# Nanobody variants against a Panicoideae helical domain protein

The target was a bifunctional inhibitor/plant lipid transfer protein/seed storage helical domain-containing protein from Panicoideae, possibly a single domain of it: MSPNVMLQLLVFSLVFTMFTTHQALGEKDCYHERDSVKHDCKKTIKINHPYDPPTAECIGAVKLSDMVCICRILTTDDEKEISVPKLLRLAEECNRPVPAGSKCGSQTVGH

The starting binder was a nanobody (VHH): QVQLQESGGGLVQPGGSLRLSCAASGFPAYIFEMSWVRQAPGEGREWVSSINVQSGSTYYDDSVKGRFTIARDNVKNTLYLLMDSLKSDDTAVYYCTTLFYDRSRGKYWNVWGQGTQVTVSS

Co-folded model of the target and the binder:
């Protein structure tokens, strides 16, 4: 294997590792996704109203989102506005379920 | 099986009072929220009141604040709605609904009761 090919493989491996490491820390990058879901799905998940079926806009926002990441970055201020059990139901109905046993804000899924 | 059974509806004069009950049975473990929702003829469902089971925090629609009180008896697993100062606009079928985790389905669900009729007329 030529030195140039070995160098190219090493560079691709390092770039791929850097890219995958950045993607693995994507919970910092999902703040816009959280805000979009909170905005577009407010009627479905707000704390002081029963679950309402989601609109097309809400479903779209959830399907474009990393729901596990959103769950990790939820704050206590978020939970004053939205209900985590309703958010989890919404994720399930949009075929983006958060796995049982995972943390979602102050809740543990399935507990 | 998970079931909700409402009772306590009836015919009452304006300014009168009623207490609705919702007996809950067959729930496996985790109830998160219990709510009252009403529906007048030809209208959509209207949220009335909710209680968060863990915190005990209560919430009311503006149209019923100061007149209605939601309460839960944890021992009997019964939800109540005490309705005072009833108006003709309160005439509706009142439903109890509960948000819980359904272990058999692996999902969060609402279950609904059959409703109880409240009629306010002179």
């Amino acid at each position: 294997m030529s030195p140039n090919v070995m160098l190219q493989l090493l560079v691709f491996s390092l770039v791929f590792t850097m890219f995958t490491t950045h993607q693995a820390l994507g919970e910092k990058d999902c703040y816009h996704e959280r805000d979009s879901v909170k905005h577009d799905c407010k009627k479905t998940i707000k704390i002081n109203h029963p679950y309402d079926p989601p609109t097309a806009e809400c479903i779209g926002a959830v399907k474009l989102s990393d729901m596990v990441c959103i769950c990790r970055i939820l704050t206590t201020d978020d939970e004053k506005e939205i209900s985590v059990p309703k958010l989890l139901r919404l994720a399930e109905e949009c075929n983006r379920p958060v796995p049982a046993g995972s943390k979602c804000g102050s809740q543990t899924v399935g507990h | 099986q998970v079931q909700l059974q409402e009772s306590g509806g009836g015919l009452v004069q304006p300014g009168g009072s009623l207490r609705l009950s919702c007996a809950a049975s067959g729930f496996p473990a985790y109830i998160f929220e219990m709510s009252w929702v009403r529906q007048a003829p030809g209208e959509g469902r209207e949220w009335v009141s909710s209680i968060n089971v863990q915190s005990g925090s209560t919430y009311y629609d503006d149209s019923v604040k100061g007149r209605f009180t939601i309460a839960r008896d944890n021992v009997k697993n019964t939800l109540y709605l005490l309705m005072d100062s009833l108006k003709s606009d309160d005439t509706a079928v009142y439903y109890c609904t509960t948000l819980f985790y359904d272990r058999s389905r692996g999902k969060y669900w609402n279950v609904w009761g059959q409703g109880t009729q409240v009629t306010v007329s002179s």

The site on the target comprised helical residues P85, K86, L88, R89 and E92, strand residues Q107 to V109, and loop residues N48 to Y51, S83, A100, G110 and H111. Numbering is sequential along each chain and follows no antibody scheme.

All structures and outcomes were computed predictions, and none was confirmed by experiment. Each trial applied an edit to the template, meaning the best design so far.

## 1. Y30I

Binder Y30, in CDR1, had no assignable contacts because the starting design could not be placed reliably. In terms of predicted binding, Y30I was an improvement, and it was carried forward. I30 rested against target H111, where a compact hydrophobic side chain may have fitted more easily than tyrosine.

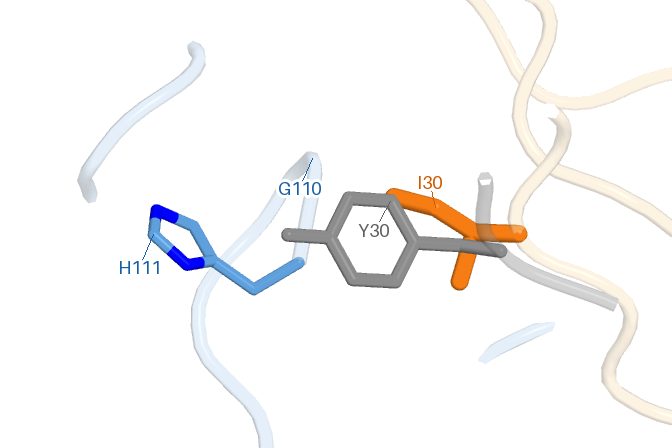
Y30I with target G110 and H111, showing the old side chain in gray, the new one in orange and target residues in blue. Dashes in these pictures mark polar contacts in a single prediction; the description keeps to bonds found in a majority of the models.

## 2. Y101N

Binder Y101, in CDR3, lay against target G110. Upon Y101N, the complex was predicted to form far less readily, and the template was kept. The variant had no dependable pose. Glycine leaves its backbone exposed, and a flat ring probably covered it better than a short amide could.

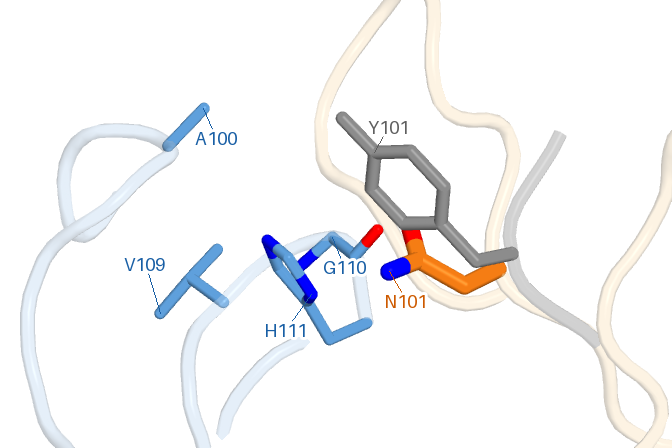
Y101N laid onto the template's pose, with target A100, V109, G110 and H111.

## 3. S35M

Binder S35, in CDR1, touched target P50. Modelled binding after S35M remained comparable, so serine stayed. Methionine reached target H49 as well as P50. Binder V37 and W112 gained contact with that proline while binder W47 lost it, suggesting that packing was redistributed without net benefit.

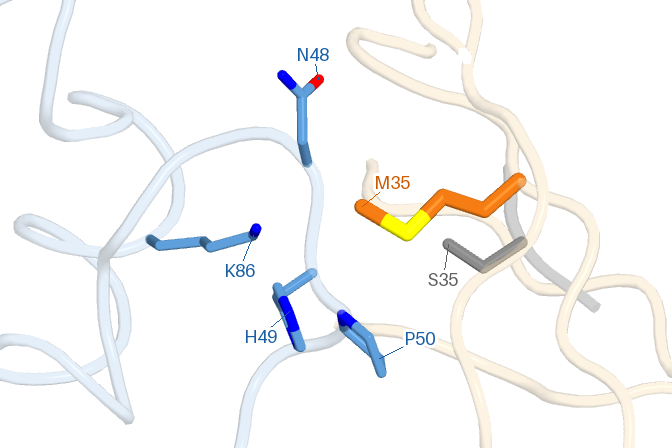
S35M with target N48, H49, P50 and K86.

## 4. W109G

Binder W109, in CDR3, only grazed target R89. According to the model, W109G likely enhanced binding greatly, and it entered the template. Glycine also just brushed R89, but binder W47 and S50 gained hydrogen bonds to the backbone of target N48, and binder V37 met target P50. Removing a bulky, little-used ring may have let the nanobody settle more closely.

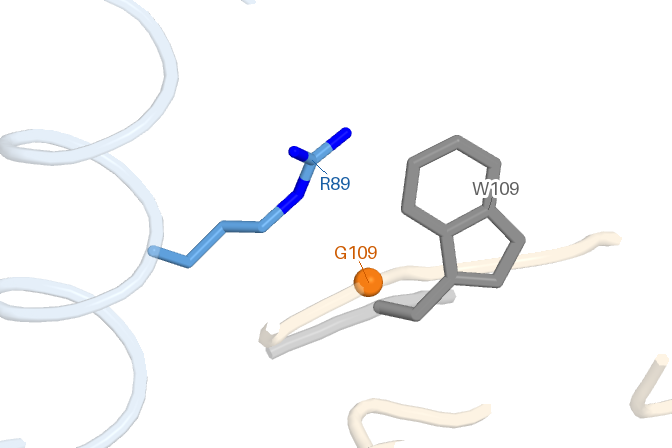
W109G with target R89.

## 5. Y101S

Serine replaced binder Y101, which covered target G110. Relative to the template, Y101S was expected to bind far worse, and it was dropped. No reliable placement emerged. A hydroxyl on a short side chain apparently could not stand in for the tyrosine ring.

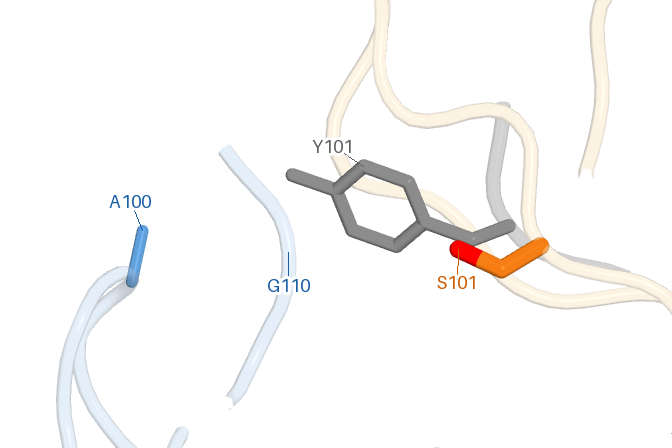
Y101S with target A100 and G110.

## 6. L99W

Binder L99, in CDR3, nestled against target P85, K86 and R89. For predicted binding, L99W was a large step backward, and leucine stayed. The model could not settle on a complex, perhaps because the rigid indole was too large for the space beside the helix.

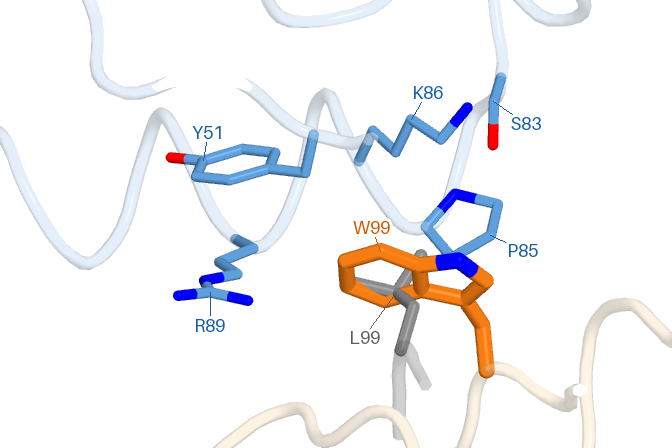
L99W with target Y51, S83, P85, K86 and R89.

## 7. F32G

Binder F32, in CDR1, contacted target P85 and H111. With F32G, the modelled complex formed far less readily, and the edit was discarded. The binder's position became uncertain. Losing the side chain presumably removed a nonpolar bridge between the target's helix and its C-terminal end.

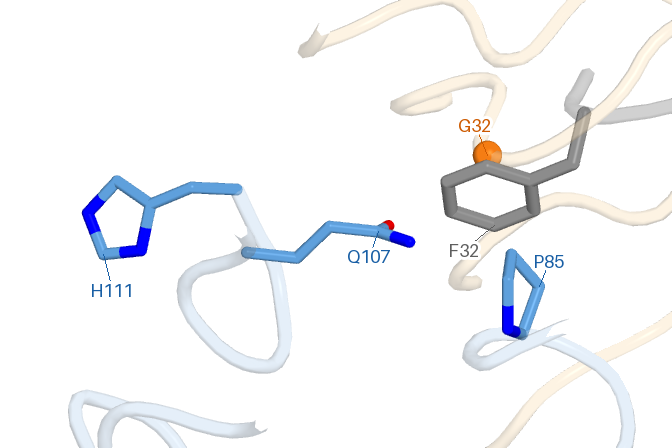
F32G with target P85, Q107 and H111.

## 8. Y108A

Binder Y108, in CDR3, packed against target P85, L88, R89, E92 and V109. Its backbone hydrogen-bonded to target E92, and it also bonded to the backbone of target G110. Computed binding after Y108A deteriorated sharply, leaving the template unchanged. No trustworthy pose remained, probably because alanine could neither fill the space between helix and strand nor supply a side-chain hydrogen bond.

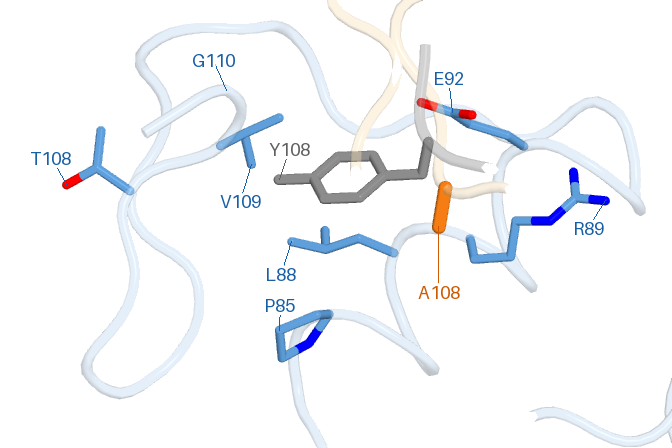
Y108A laid onto the template's pose, with target P85, L88, R89, E92, T108, V109 and G110.

## 9. L99E

This edit put a negative charge where binder L99 touched target P85, K86 and R89. By the model's account, L99E likely diminished binding greatly, and it was not kept. Glutamate touched target K86 and hydrogen-bonded to the backbone of target Y51, but formed no salt bridge. Binder W47 lost target P50, and binder Y108 lost packing against target E92 and V109. Despite the nearby positive charges, this spot seemed to favor nonpolar contact.

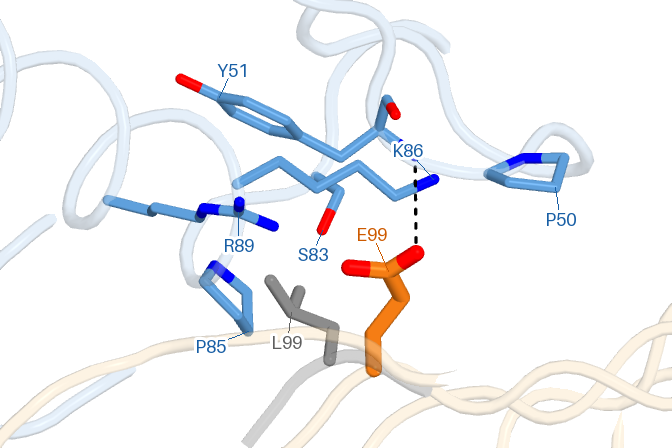
L99E with target P50, Y51, S83, P85, K86 and R89.

## 10. L99F

Phenylalanine took the place of binder L99 against target P85, K86 and R89. Compared with the template, L99F was predicted to bind much worse, and it was set aside. The ring kept those partners and added target Y51, while binder Y108 lost target V109. Its bulk may have disturbed the neighboring packing.

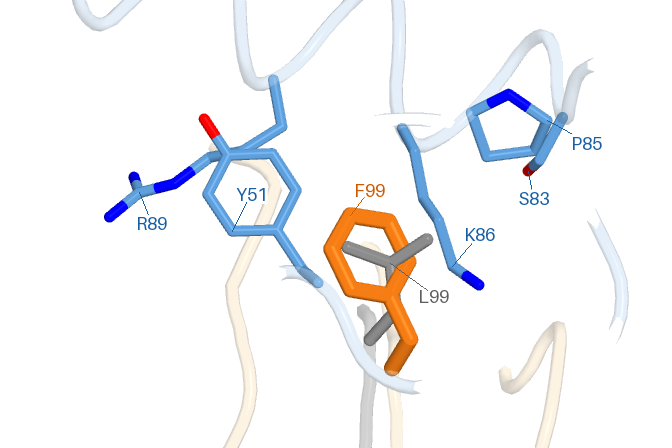
L99F with target Y51, S83, P85, K86 and R89.

## 11. F32S

A small polar residue replaced binder F32, which spanned target P85 and H111. In modelled binding, F32S was a major setback, and the template stood. Serine retained only P85, and the pose shifted. Binder E33 gained target P85 and a hydrogen bond to target S83, while binder W47 traded target P50 for target I47. Binder W47 and S50 lost their bonds to target N48. The ring had probably helped orient the whole nanobody.

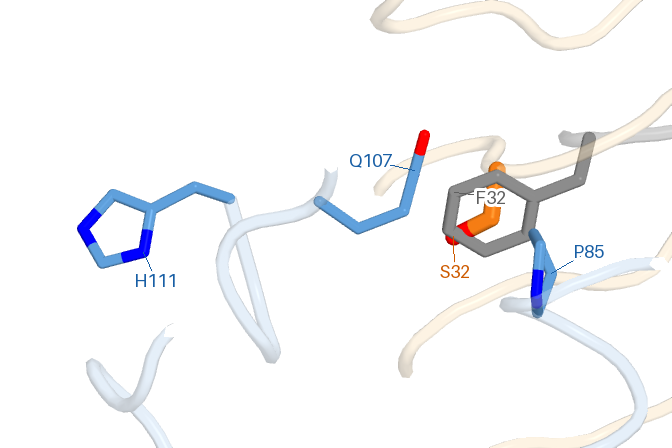
F32S with target P85, Q107 and H111.

## 12. T97L

Binder T97, at the start of CDR3, sat against target P50. Upon T97L, the complex was expected to form much less readily, so threonine was retained. The variant could not be positioned with confidence. The longer leucine may have crowded the target's loop.

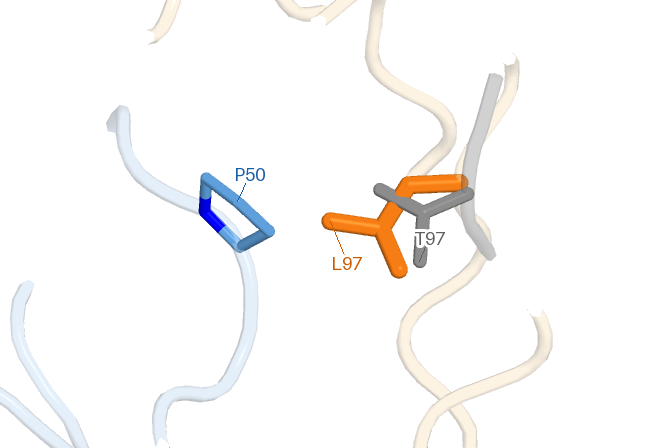
T97L laid onto the template's pose, with target P50.

## 13. N110V

Binder N110, in CDR3, touched target Y51 and hydrogen-bonded to target R89. Predicted binding after N110V improved, and the variant became the template. Valine kept the Y51 contact and gave up the hydrogen bond, while the backbone of binder Y108 gained one to R89. A nonpolar side chain plausibly suited the target's tyrosine and freed the arginine for a new partner.

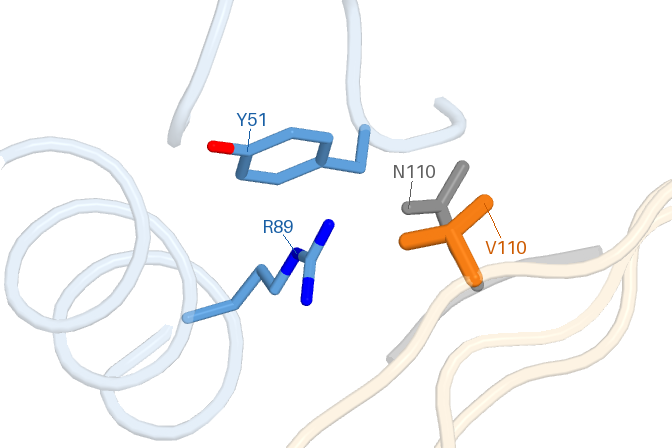
N110V with target Y51 and R89.

## 14. L99D

Aspartate replaced binder L99 beside target P85, K86 and R89. The model indicated that L99D likely weakened binding severely, and it was not adopted. Like glutamate, it touched target K86 and bonded to the backbone of target Y51. Binder W112 replaced binder W47 against target P50. The new bond apparently could not offset the lost packing on the helix.

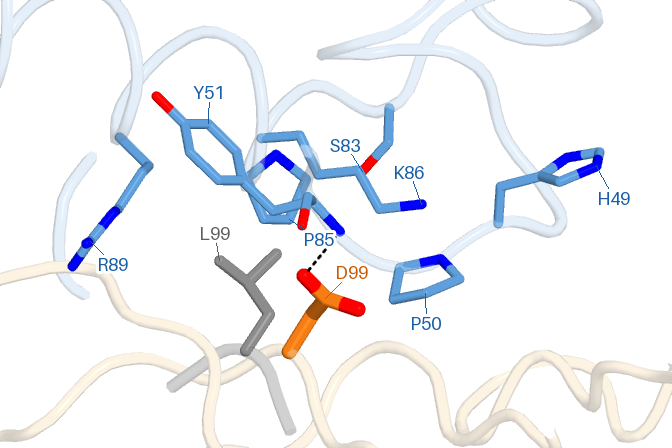
L99D with target H49, P50, Y51, S83, P85, K86 and R89.

## 15. Y108F

This edit removed the hydroxyl from binder Y108, which lay between the target's helix and V109 and bonded to the backbone of target G110. Relative to the template, Y108F was computed to bind far worse, so tyrosine stayed. Even with the ring preserved, no reliable pose was found, suggesting that the hydroxyl was an important anchor.

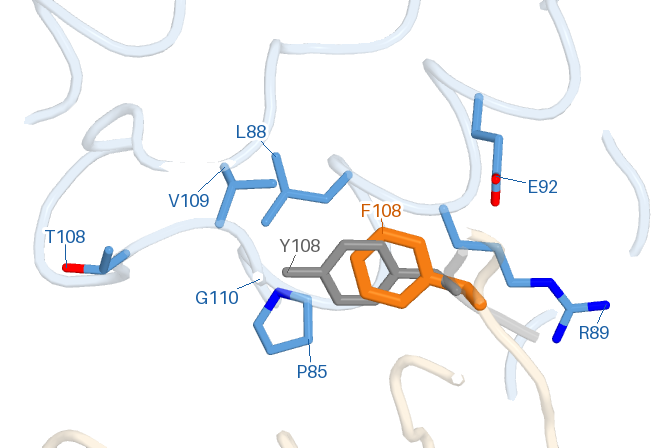
Y108F with target P85, L88, R89, E92, T108, V109 and G110.

## 16. Y101R

Arginine replaced binder Y101 over target G110. In terms of predicted binding, Y101R was a long step backward, and it was dropped. Arginine kept contact with G110 and hydrogen-bonded to its backbone, but binder Y108 lost its own bond there. Binder I30 and S35 also parted from target H111 and P50, respectively. Arginine may have displaced a more valuable interaction while lacking the ring's fit.

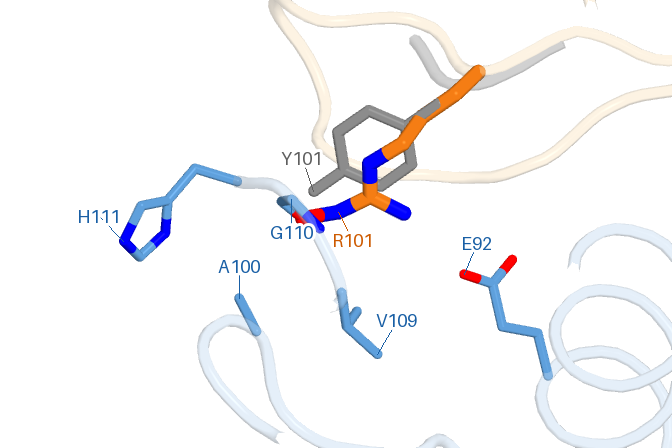
Y101R with target E92, A100, V109, G110 and H111.

## 17. L99M

Methionine replaced binder L99 against target P85, K86 and R89. Upon L99M, the modelled complex formed less readily, and leucine was kept. Methionine held those contacts and added target Y51, while target P50 gained binder W112 and lost binder S35. The contacts alone did not explain the decline, though a flexible chain may have fitted less snugly than branched leucine.

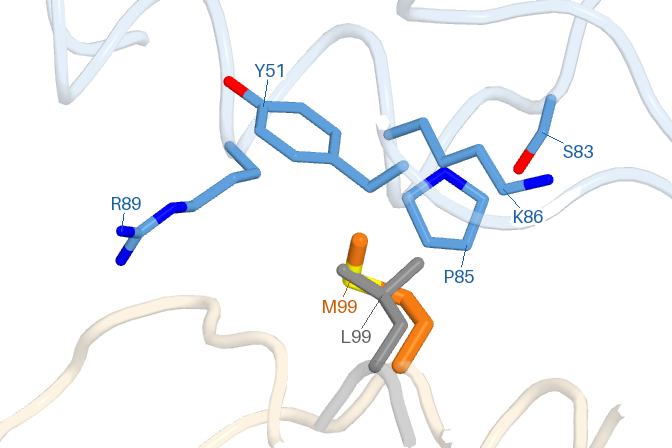
L99M with target Y51, S83, P85, K86 and R89.

## The final design

The best design combined Y30I, W109G and N110V: QVQLQESGGGLVQPGGSLRLSCAASGFPAIIFEMSWVRQAPGEGREWVSSINVQSGSTYYDDSVKGRFTIARDNVKNTLYLLMDSLKSDDTAVYYCTTLFYDRSRGKYGVVWGQGTQVTVSS

Its interface was modelled with confidence, and its predicted binding was far better than that of the start.

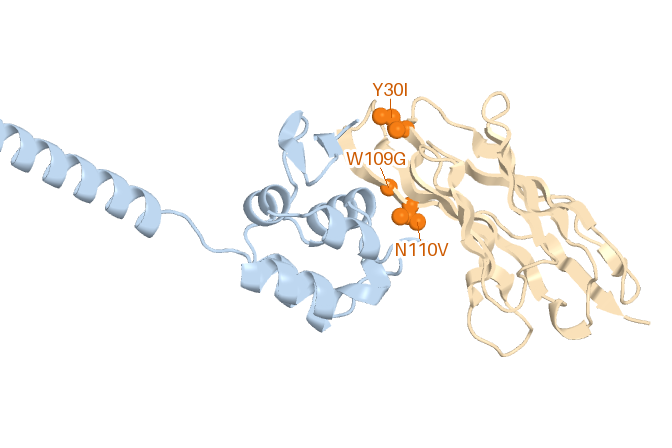
The final complex, with the target in pale blue, the binder in pale orange and side chains that differ from the start as orange spheres.

## What the target wants from a binder

The predictions favored an interface carried by binder Y108, L99, F32 and Y101. Position 108 needed tyrosine, hydroxyl included, between the target's helix and strand. Position 99 did best with leucine against target P85, K86 and R89. Aromatic rings were preferred at 32, across target P85 and H111, and at 101, over target G110.

Around this core, the predictions favored branched nonpolar residues at binder positions 30 and 110, glycine over tryptophan at 109, and threonine over leucine at 97. Position 35 accepted serine or methionine. Binder E33 formed a salt bridge with target K86, and binder W47, S50 and Y59 held target N48, although no edit tested these positions.

The changes to avoid, by these predictions, were acidic or aromatic residues at binder position 99, small residues at 32, 101 or 108, and arginine at 101. An added contact or hydrogen bond was no guarantee of better modelled binding, especially when binder Y108 lost an interaction in exchange.